Fitting a nanobody to a DUF7683 domain

The DUF7683 domain-containing protein of Sulfurospirillum halorespirans posed a problem of mixed chemistry. Its strands and loops set charged side chains among tyrosines and aliphatic residues, so a binder had to cover nonpolar surface while accommodating groups that are costly to strip of water. All structures and binding outcomes here were computed, and none came from an assay.

Target sequence: MNMIIYEIECYEKKSDKYVKSISLPNNGDKFYRNFLNIEDNNLPMYGIEITPEIQKKFKMELNIDIDINKYYCIFAELSQ

Starting nanobody: QVQLVESGGGLVQAGGSLRLSCAASGAIDDDFAITWFRQAPGKEREFVAAVRFPGDLTTYLPSVKGRFTISRDNAKNTVYLQMSSLKPEDTAVYYCGGLPGGGAFIEGAIDYWGQGTQVTVSS

A model of the two together, with the target as the first chain:
Amino acid sequence: MNMIIYEIECYEKKSDKYVKSISLPNNGDKFYRNFLNIEDNNLPMYGIEITPEIQKKFKMELNIDIDINKYYCIFAELSQ
Amino acid sequence: QVQLVESGGGLVQAGGSLRLSCAASGAIDDDFAITWFRQAPGKEREFVAAVRFPGDLTTYLPSVKGRFTISRDNAKNTVYLQMSSLKPEDTAVYYCGGLPGGGAFIEGAIDYWGQGTQVTVSS
């Protein structure tokens, strides 16, 4: 049984070095595809840039703060 | 400096299997992430699979999920891509890319690239 993990990964803007991950609730693929507006189920659920619009959704709907001014941030679905 | 060397490519019939290897050498830290990409003729390079350390967390392009398996030999700094149920549309040059810091699967952030290994799947 594979465990699915959803996270935001944050990178240094100048160097592109990985800095940290923010754990997200295990709300499932359907939730995050709708949340991120990824209409085509053939699109990967990785590397989705956190735009200002998406940042606001994370704050409003999940009370998660993502500092996109300091970091370049992406959404990732991972398996363990 | 880090060097990445892919191997294991070749010609295979549809439905067949291949195992690709990406051997990393040089100044590698514990958080080094390795990602597989592929590029078919006339197309842009696309993400295929990645594994992140620690924890061996993986992610896959949806079209290869269930057919491809990425894994790591911790002792050898080598990442494998086991490909099965191969289709002609899997034909491409397969590249591994490395990212210090253990994180994401972002093509633009990849610091080190291998030279690629050709996979050709005949119908």
């Amino acid at each position: 049984m594979n465990m699915i993990i959803y996270e935001i990964e944050c990178y240094e803007k100048k160097s592109d070095k990985y800095v940290k991950s923010i754990s997200l609730p295990n709300n499932g693929d359907k939730f995050y595809r709708n949340f991120l507006n990824i209409e085509d189920n053939n699109l990967p659920m990785y590397g989705i840039e956190i735009t200002p619009e998406i940042q606001k959704k994370f704050k409003m709907e999940l009370n998660i703060d993502i500092d996109i001014n300091k970091y370049y941030c992406i959404f990732a679905e991972l398996s363990q | 400096q880090v060097q990445l060397v892919e191997s294991g490519g070749g010609l295979v019939q549809a439905g067949g299997s291949l195992r690709l290897s990406c051997a990393a050498s040089g100044a590698i830290d514990d958080d080094f992430a390795i990602t597989w990409f592929r590029q078919a003729p006339g197309k842009e390079r696309e993400f295929v699979a990645a594994v992140r350390f620690p924890g061996d967390l993986t992610t896959y392009l949806p079209s290869v999920k269930g057919r491809f398996t990425i894994s790591r030999d911790n002792a050898k700094n080598t990442v494998y891509l086991q490909m099965s149920s191969l289709k002609p549309e899997d034909t491409a040059v397969y590249y591994c890319g490395g990212l210090p810091g253990g994180g994401a699967f972002i093509e633009g952030a990849i610091d080190y690239w291998g030279q690629g290994t050709q996979v050709t799947v005949s119908s």

Residues are numbered sequentially along each chain, without an antibody scheme. At the start, the binder's CDR2 lay against target I5, E7 and E77 to Q80, its CDR3 against target Y11, D16, Y46, Y72 and I74, and its framework against target N42, P44 and Y46. Each variant carried swaps in the binder and was compared with the reference, the best design up to that point.

G103R/I106V probably made no difference to predicted binding. In CDR3, R103 reached target Y11 and Y72 and formed a salt bridge with D16, while the shorter V106 gave up most of isoleucine's packing on target Y11, Y72 and I74. The pose shifted, and gain and loss may have cancelled. The start remained the reference.

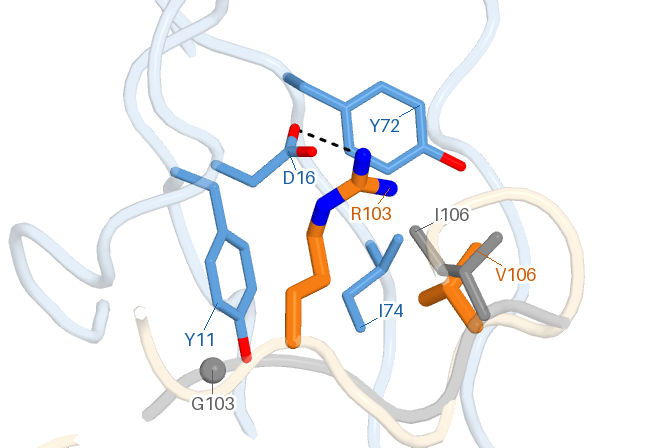
G103R/I106V near target Y11, D16, Y72 and I74, with the old binder overlaid on the new pose, old side chains gray, new ones orange and target residues blue. The close-ups each come from a single predicted structure, whose polar contacts are dashed; the text counts only contacts that most of the models share.

L57K/T58W left modelled binding essentially where it was and was set aside. In CDR2, K57 kept leucine's packing and added a salt bridge to target E7. W58 preserved the backbone hydrogen bond to target S79 and added packing on N2 and Q80. The contacts did not explain why these additions brought no benefit, although binder F105 did leave target L78.

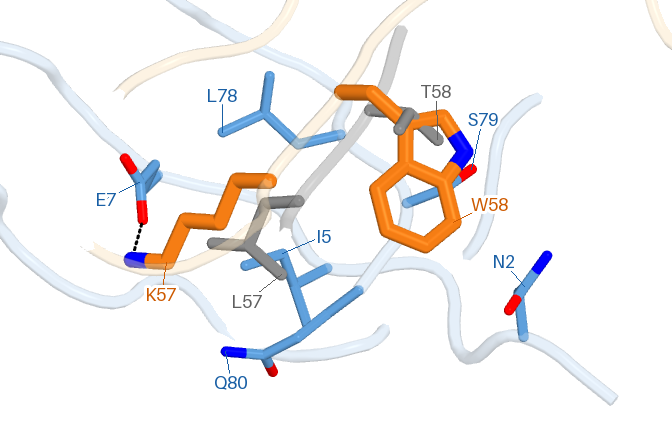
L57K/T58W with target N2, I5, E7 and L78 to Q80.

When G55K/L99F was introduced, predicted binding held steady, and the reference stood. K55 in CDR2 made a backbone hydrogen bond to target Q80, the flexible chain end, where a bond may be worth little. Position 99 in CDR3 had no lasting target contact as either residue.

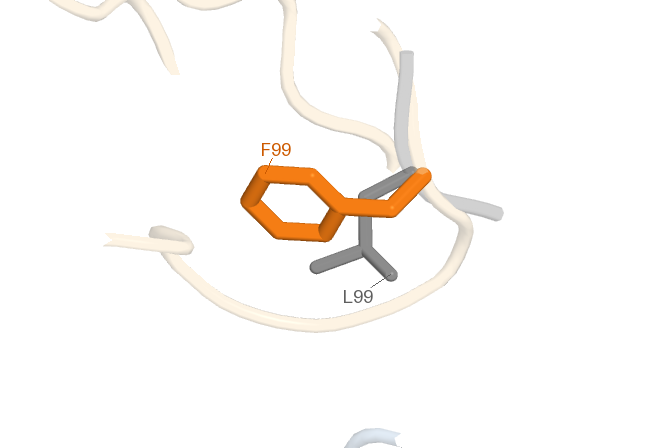
L99F, old binder overlaid on the new pose, with no target residue near enough to draw.

With P54I/A109K, the binder was predicted to rank above the reference, and it became the new one. I54 in CDR2 packed on target Y18, where proline had made no stable contact. In CDR3, alanine had merely rested on target D16, whereas K109 paired with its charge and packed on Y72. Binder G101 also gained a backbone hydrogen bond to target Y18. Either swap could have been responsible.

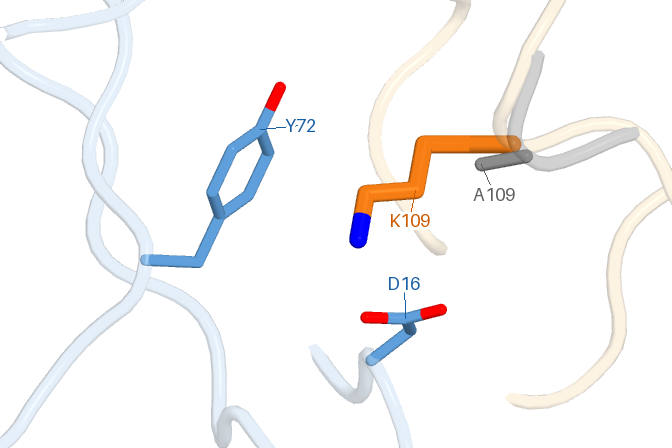
A109K with target D16 and Y72, old binder overlaid on the new pose.

The G55N/F105Y variant was modelled as engaging the target less strongly than the reference and was dropped. Position 55 stayed clear of the target, while Y105 in CDR3 kept the packing on target Y46 and extended it to G47. The added hydroxyl may have lost water without finding a partner, but the contacts showed no clear cause.

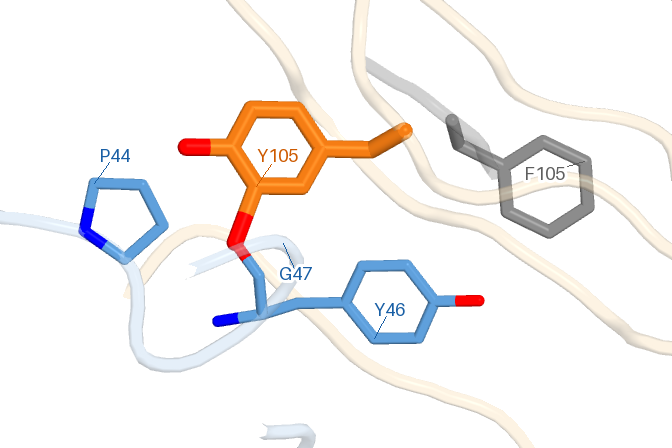
F105Y with target P44, Y46 and G47.

R52G/L57K probably impaired predicted binding and was not kept. R52 in CDR2 had formed salt bridges with target E7 and E9 and hydrogen bonds with Y18 and S21, all of which glycine lost. K57 paired with target E7, but apparently could not replace that network.

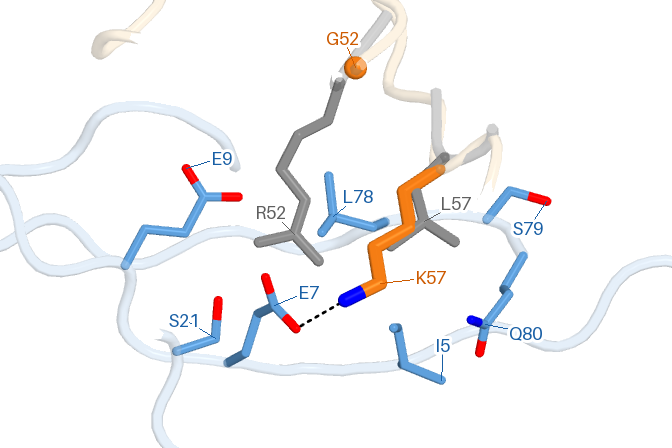
R52G/L57K with target I5, E7, E9, S21 and L78 to Q80.

G55N/L57R pushed computed binding upward and gave the next reference. R57 exchanged leucine's packing on target L78 and Q80 for a salt bridge to E7 and a hydrogen bond to S21. As the pose shifted, binder R52 released target E7, E9 and S21 and bonded to Y11, while binder F47 regained target Y46. Arginine's several hydrogen-bond donors plausibly suited this polar patch, though an indirect contribution from N55, still out of contact, could not be excluded.

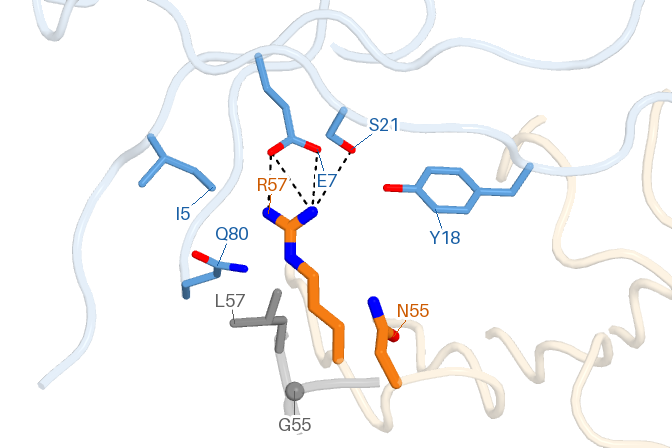
G55N/L57R with target I5, E7, Y18, S21 and Q80, old binder overlaid on the new pose.

When G102V/G103N was introduced, predicted binding declined sharply, and the variant was discarded. These CDR3 glycines had only grazed target Y11, D16 and Y18, yet without them no reliable pose emerged. The loop may have needed their small size or backbone freedom.

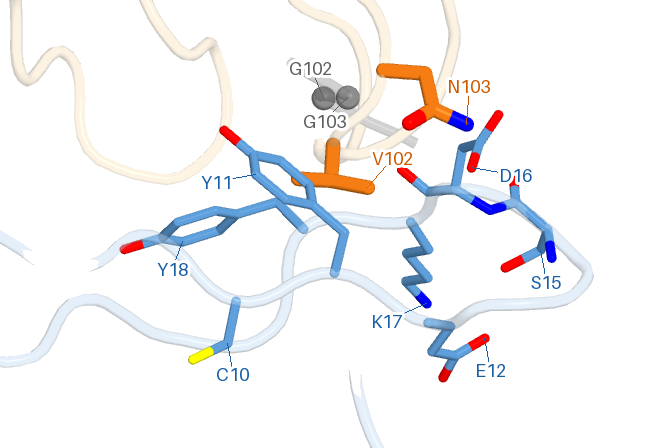
G102V/G103N laid onto the earlier pose, with target C10 to E12 and S15 to Y18.

With N55G/G103I, the binder ranked below the reference in the predictions and was not retained. Position 55 again made no steady contact, and I103 packed on target Y11, D16 and Y72. However, the pose moved, breaking hydrogen bonds from binder R57 to target S21 and from binder Y60 to target S79. Filling this space may have displaced more than it gained, or the loss of N55 may have mattered.

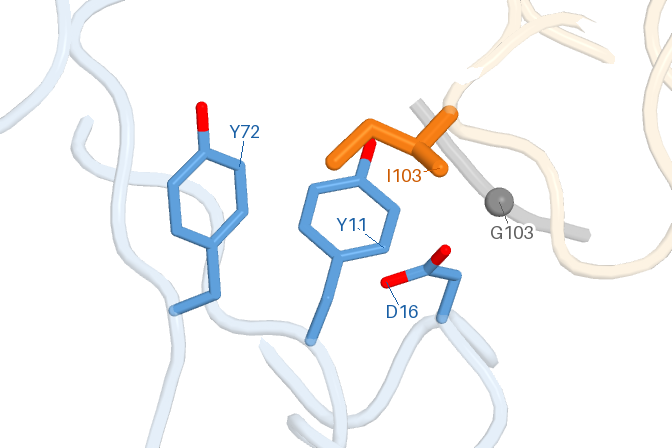
G103I with target Y11, D16 and Y72.

The A104P/F105G variant was predicted to engage the target far more strongly and became the reference. Alanine had touched only target Y11, whereas P104 packed on Y11, D16 and Y72. G105 gave up the ring's packing on target Y46 but kept the backbone hydrogen bond to it. In the shifted pose, binder R52 recovered its salt bridge to target E9, and binder F47 reached target P44. A rigid proline followed by a flexible glycine may have formed a turn that seated CDR3 better, though neither swap was tried alone.

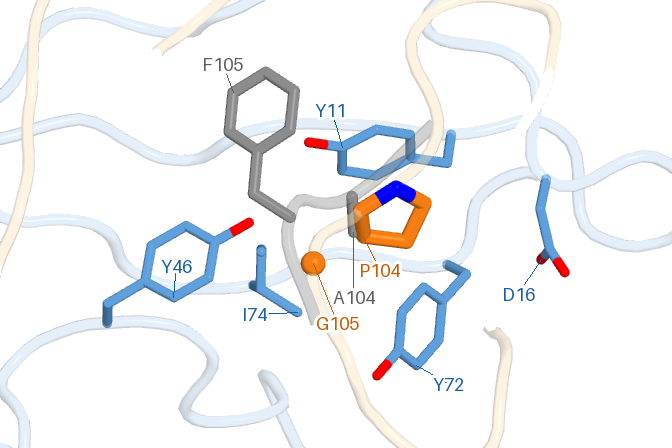
A104P/F105G with target Y11, D16, Y46, Y72 and I74.

F53L/P104I probably impaired predicted binding severely, so the reference was unchanged. L53 in CDR2 lost phenylalanine's packing on target Y18, and binder I54 lost that ring too. I104 lay against target Y46 instead of Y11, D16 and Y72. Both swaps conserved hydrophobic character, suggesting that shape mattered more.

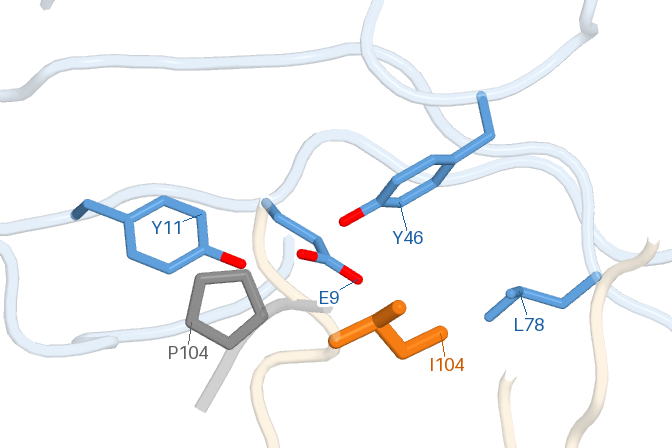
P104I with target E9, Y11, Y46 and L78, old binder overlaid on the new pose.

G102F/P104F drove modelled binding steeply downward and was rejected. F102 packed on target Y11 and Y18, but F104 only brushed Y11 and Y46, leaving proline's site. Binder F53 and I54 both came off target Y18, so bulk in CDR3 may have crowded out CDR2.

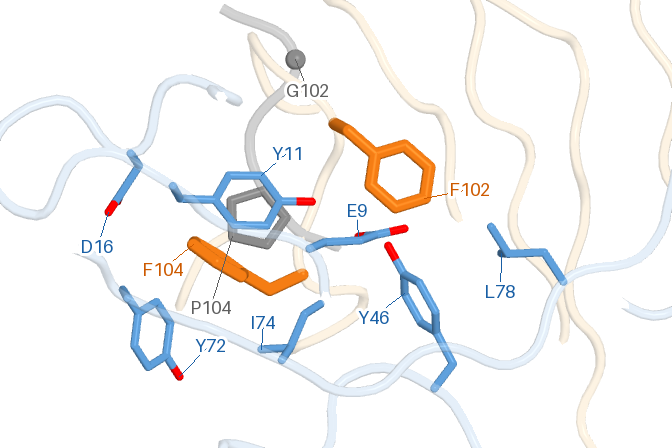
G102F/P104F with target E9, Y11, D16, Y46, Y72, I74 and L78.

When G103R/G105N was introduced, computed binding fell far below that of the reference, which was kept. R103 again bridged to target D16, but N105 lost the backbone hydrogen bond to Y46, and binder F47 and F53 left their target tyrosines. Since R103 had been tolerated in an earlier loop, suspicion fell on N105, without proof.

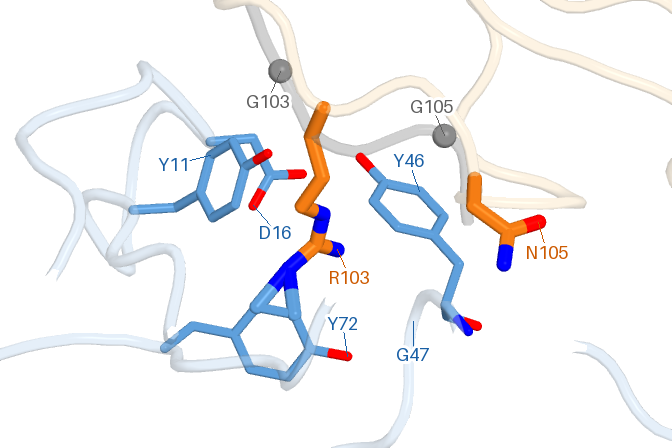
G103R/G105N with target Y11, D16, Y46, G47 and Y72.

With T58R/G105N, the binder was expected to rank far below the reference and went no further. R58 lost the backbone hydrogen bond to target S79. N105 this time kept the bond to target Y46 and packed on it, yet binder F53 and I54 left target Y18. Both variants with N105 thus disturbed CDR2, hinting that the loop shape around P104 depended on glycine.

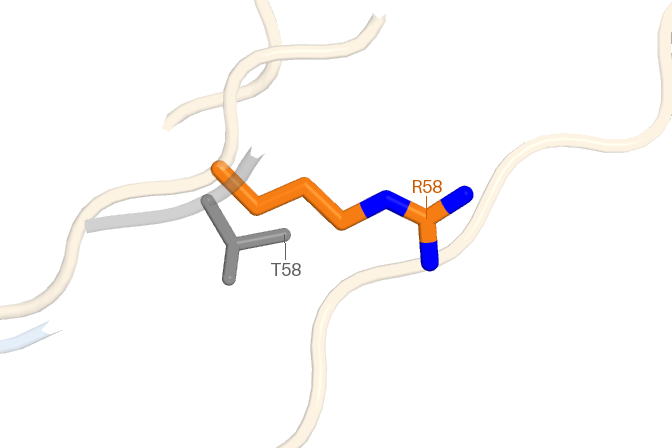
T58R, old binder overlaid on the new pose, with no target residue near enough to draw.

The R52L/K109E variant engaged the target less strongly in the model and was passed over. L52 packed on target Y46 and L78 but could not pair with E9, and E109 put a negative charge beside target D16 in place of a salt bridge. Both swaps plausibly spoiled the match to this acidic surface.

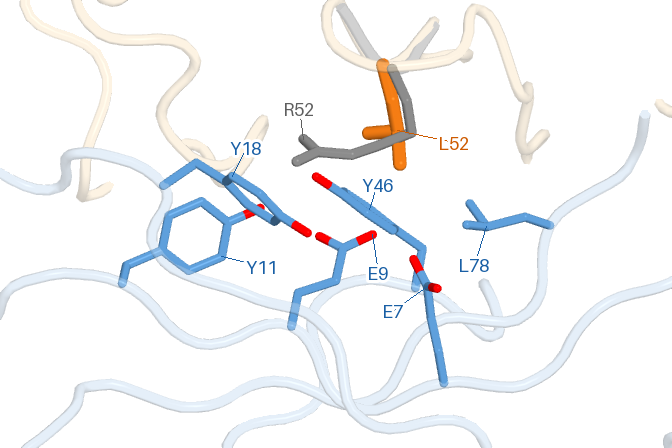
R52L with target E7, E9, Y11, Y18, Y46 and L78.

R57Y/G102R probably weakened predicted binding greatly and was not adopted. Y57 matched the packing arginine had by then acquired on target I5 and L78 to Q80, but lacked its salt bridge to E7. R102 packed on target Y18 while binder F53 and I54 lost it, echoing the apparent crowding by F102.

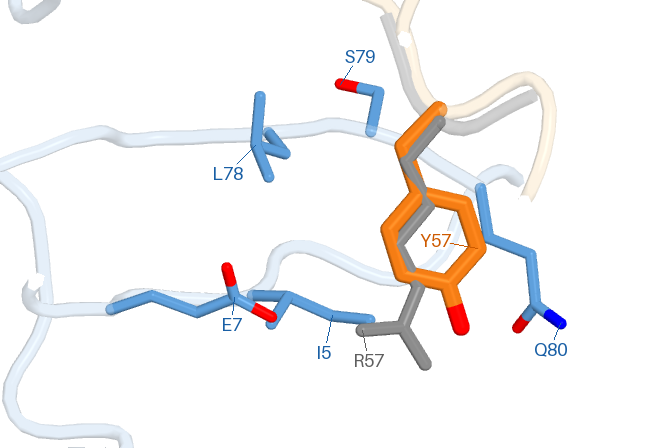
R57Y with target I5, E7 and L78 to Q80.

The best design overall carried P54I/G55N/L57R/A104P/F105G/A109K. It was predicted to bind far better than the start, through a confidently modelled interface.

Final nanobody: QVQLVESGGGLVQAGGSLRLSCAASGAIDDDFAITWFRQAPGKEREFVAAVRFINDRTTYLPSVKGRFTISRDNAKNTVYLQMSSLKPEDTAVYYCGGLPGGGPGIEGKIDYWGQGTQVTVSS

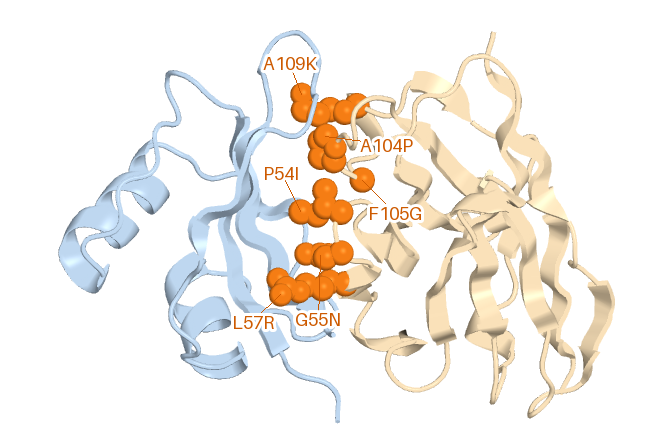
The whole final complex, target pale blue and binder pale orange, with side chains that differ from the start as orange spheres.

The predictions favored a binder that met target E7, E9 and D16 with long cationic side chains, here R57, R52 and K109, and covered target Y18 with nonpolar F53 and I54. In CDR3, they favored a compact proline at 104 against target Y11, D16 and Y72, with glycines at 102, 103 and 105. Backbone hydrogen bonds from binder T58, G101 and G105 held target S79, Y18 and Y46, while framework F47, L61 and P62 packed around target P44 and framework K65 paired with target E77. Because swaps came in pairs, individual roles remained inferences. The predictions counselled against removing the cations, placing an acid near target D16, or enlarging the glycine-rich turn, where new contacts often came at the expense of established ones.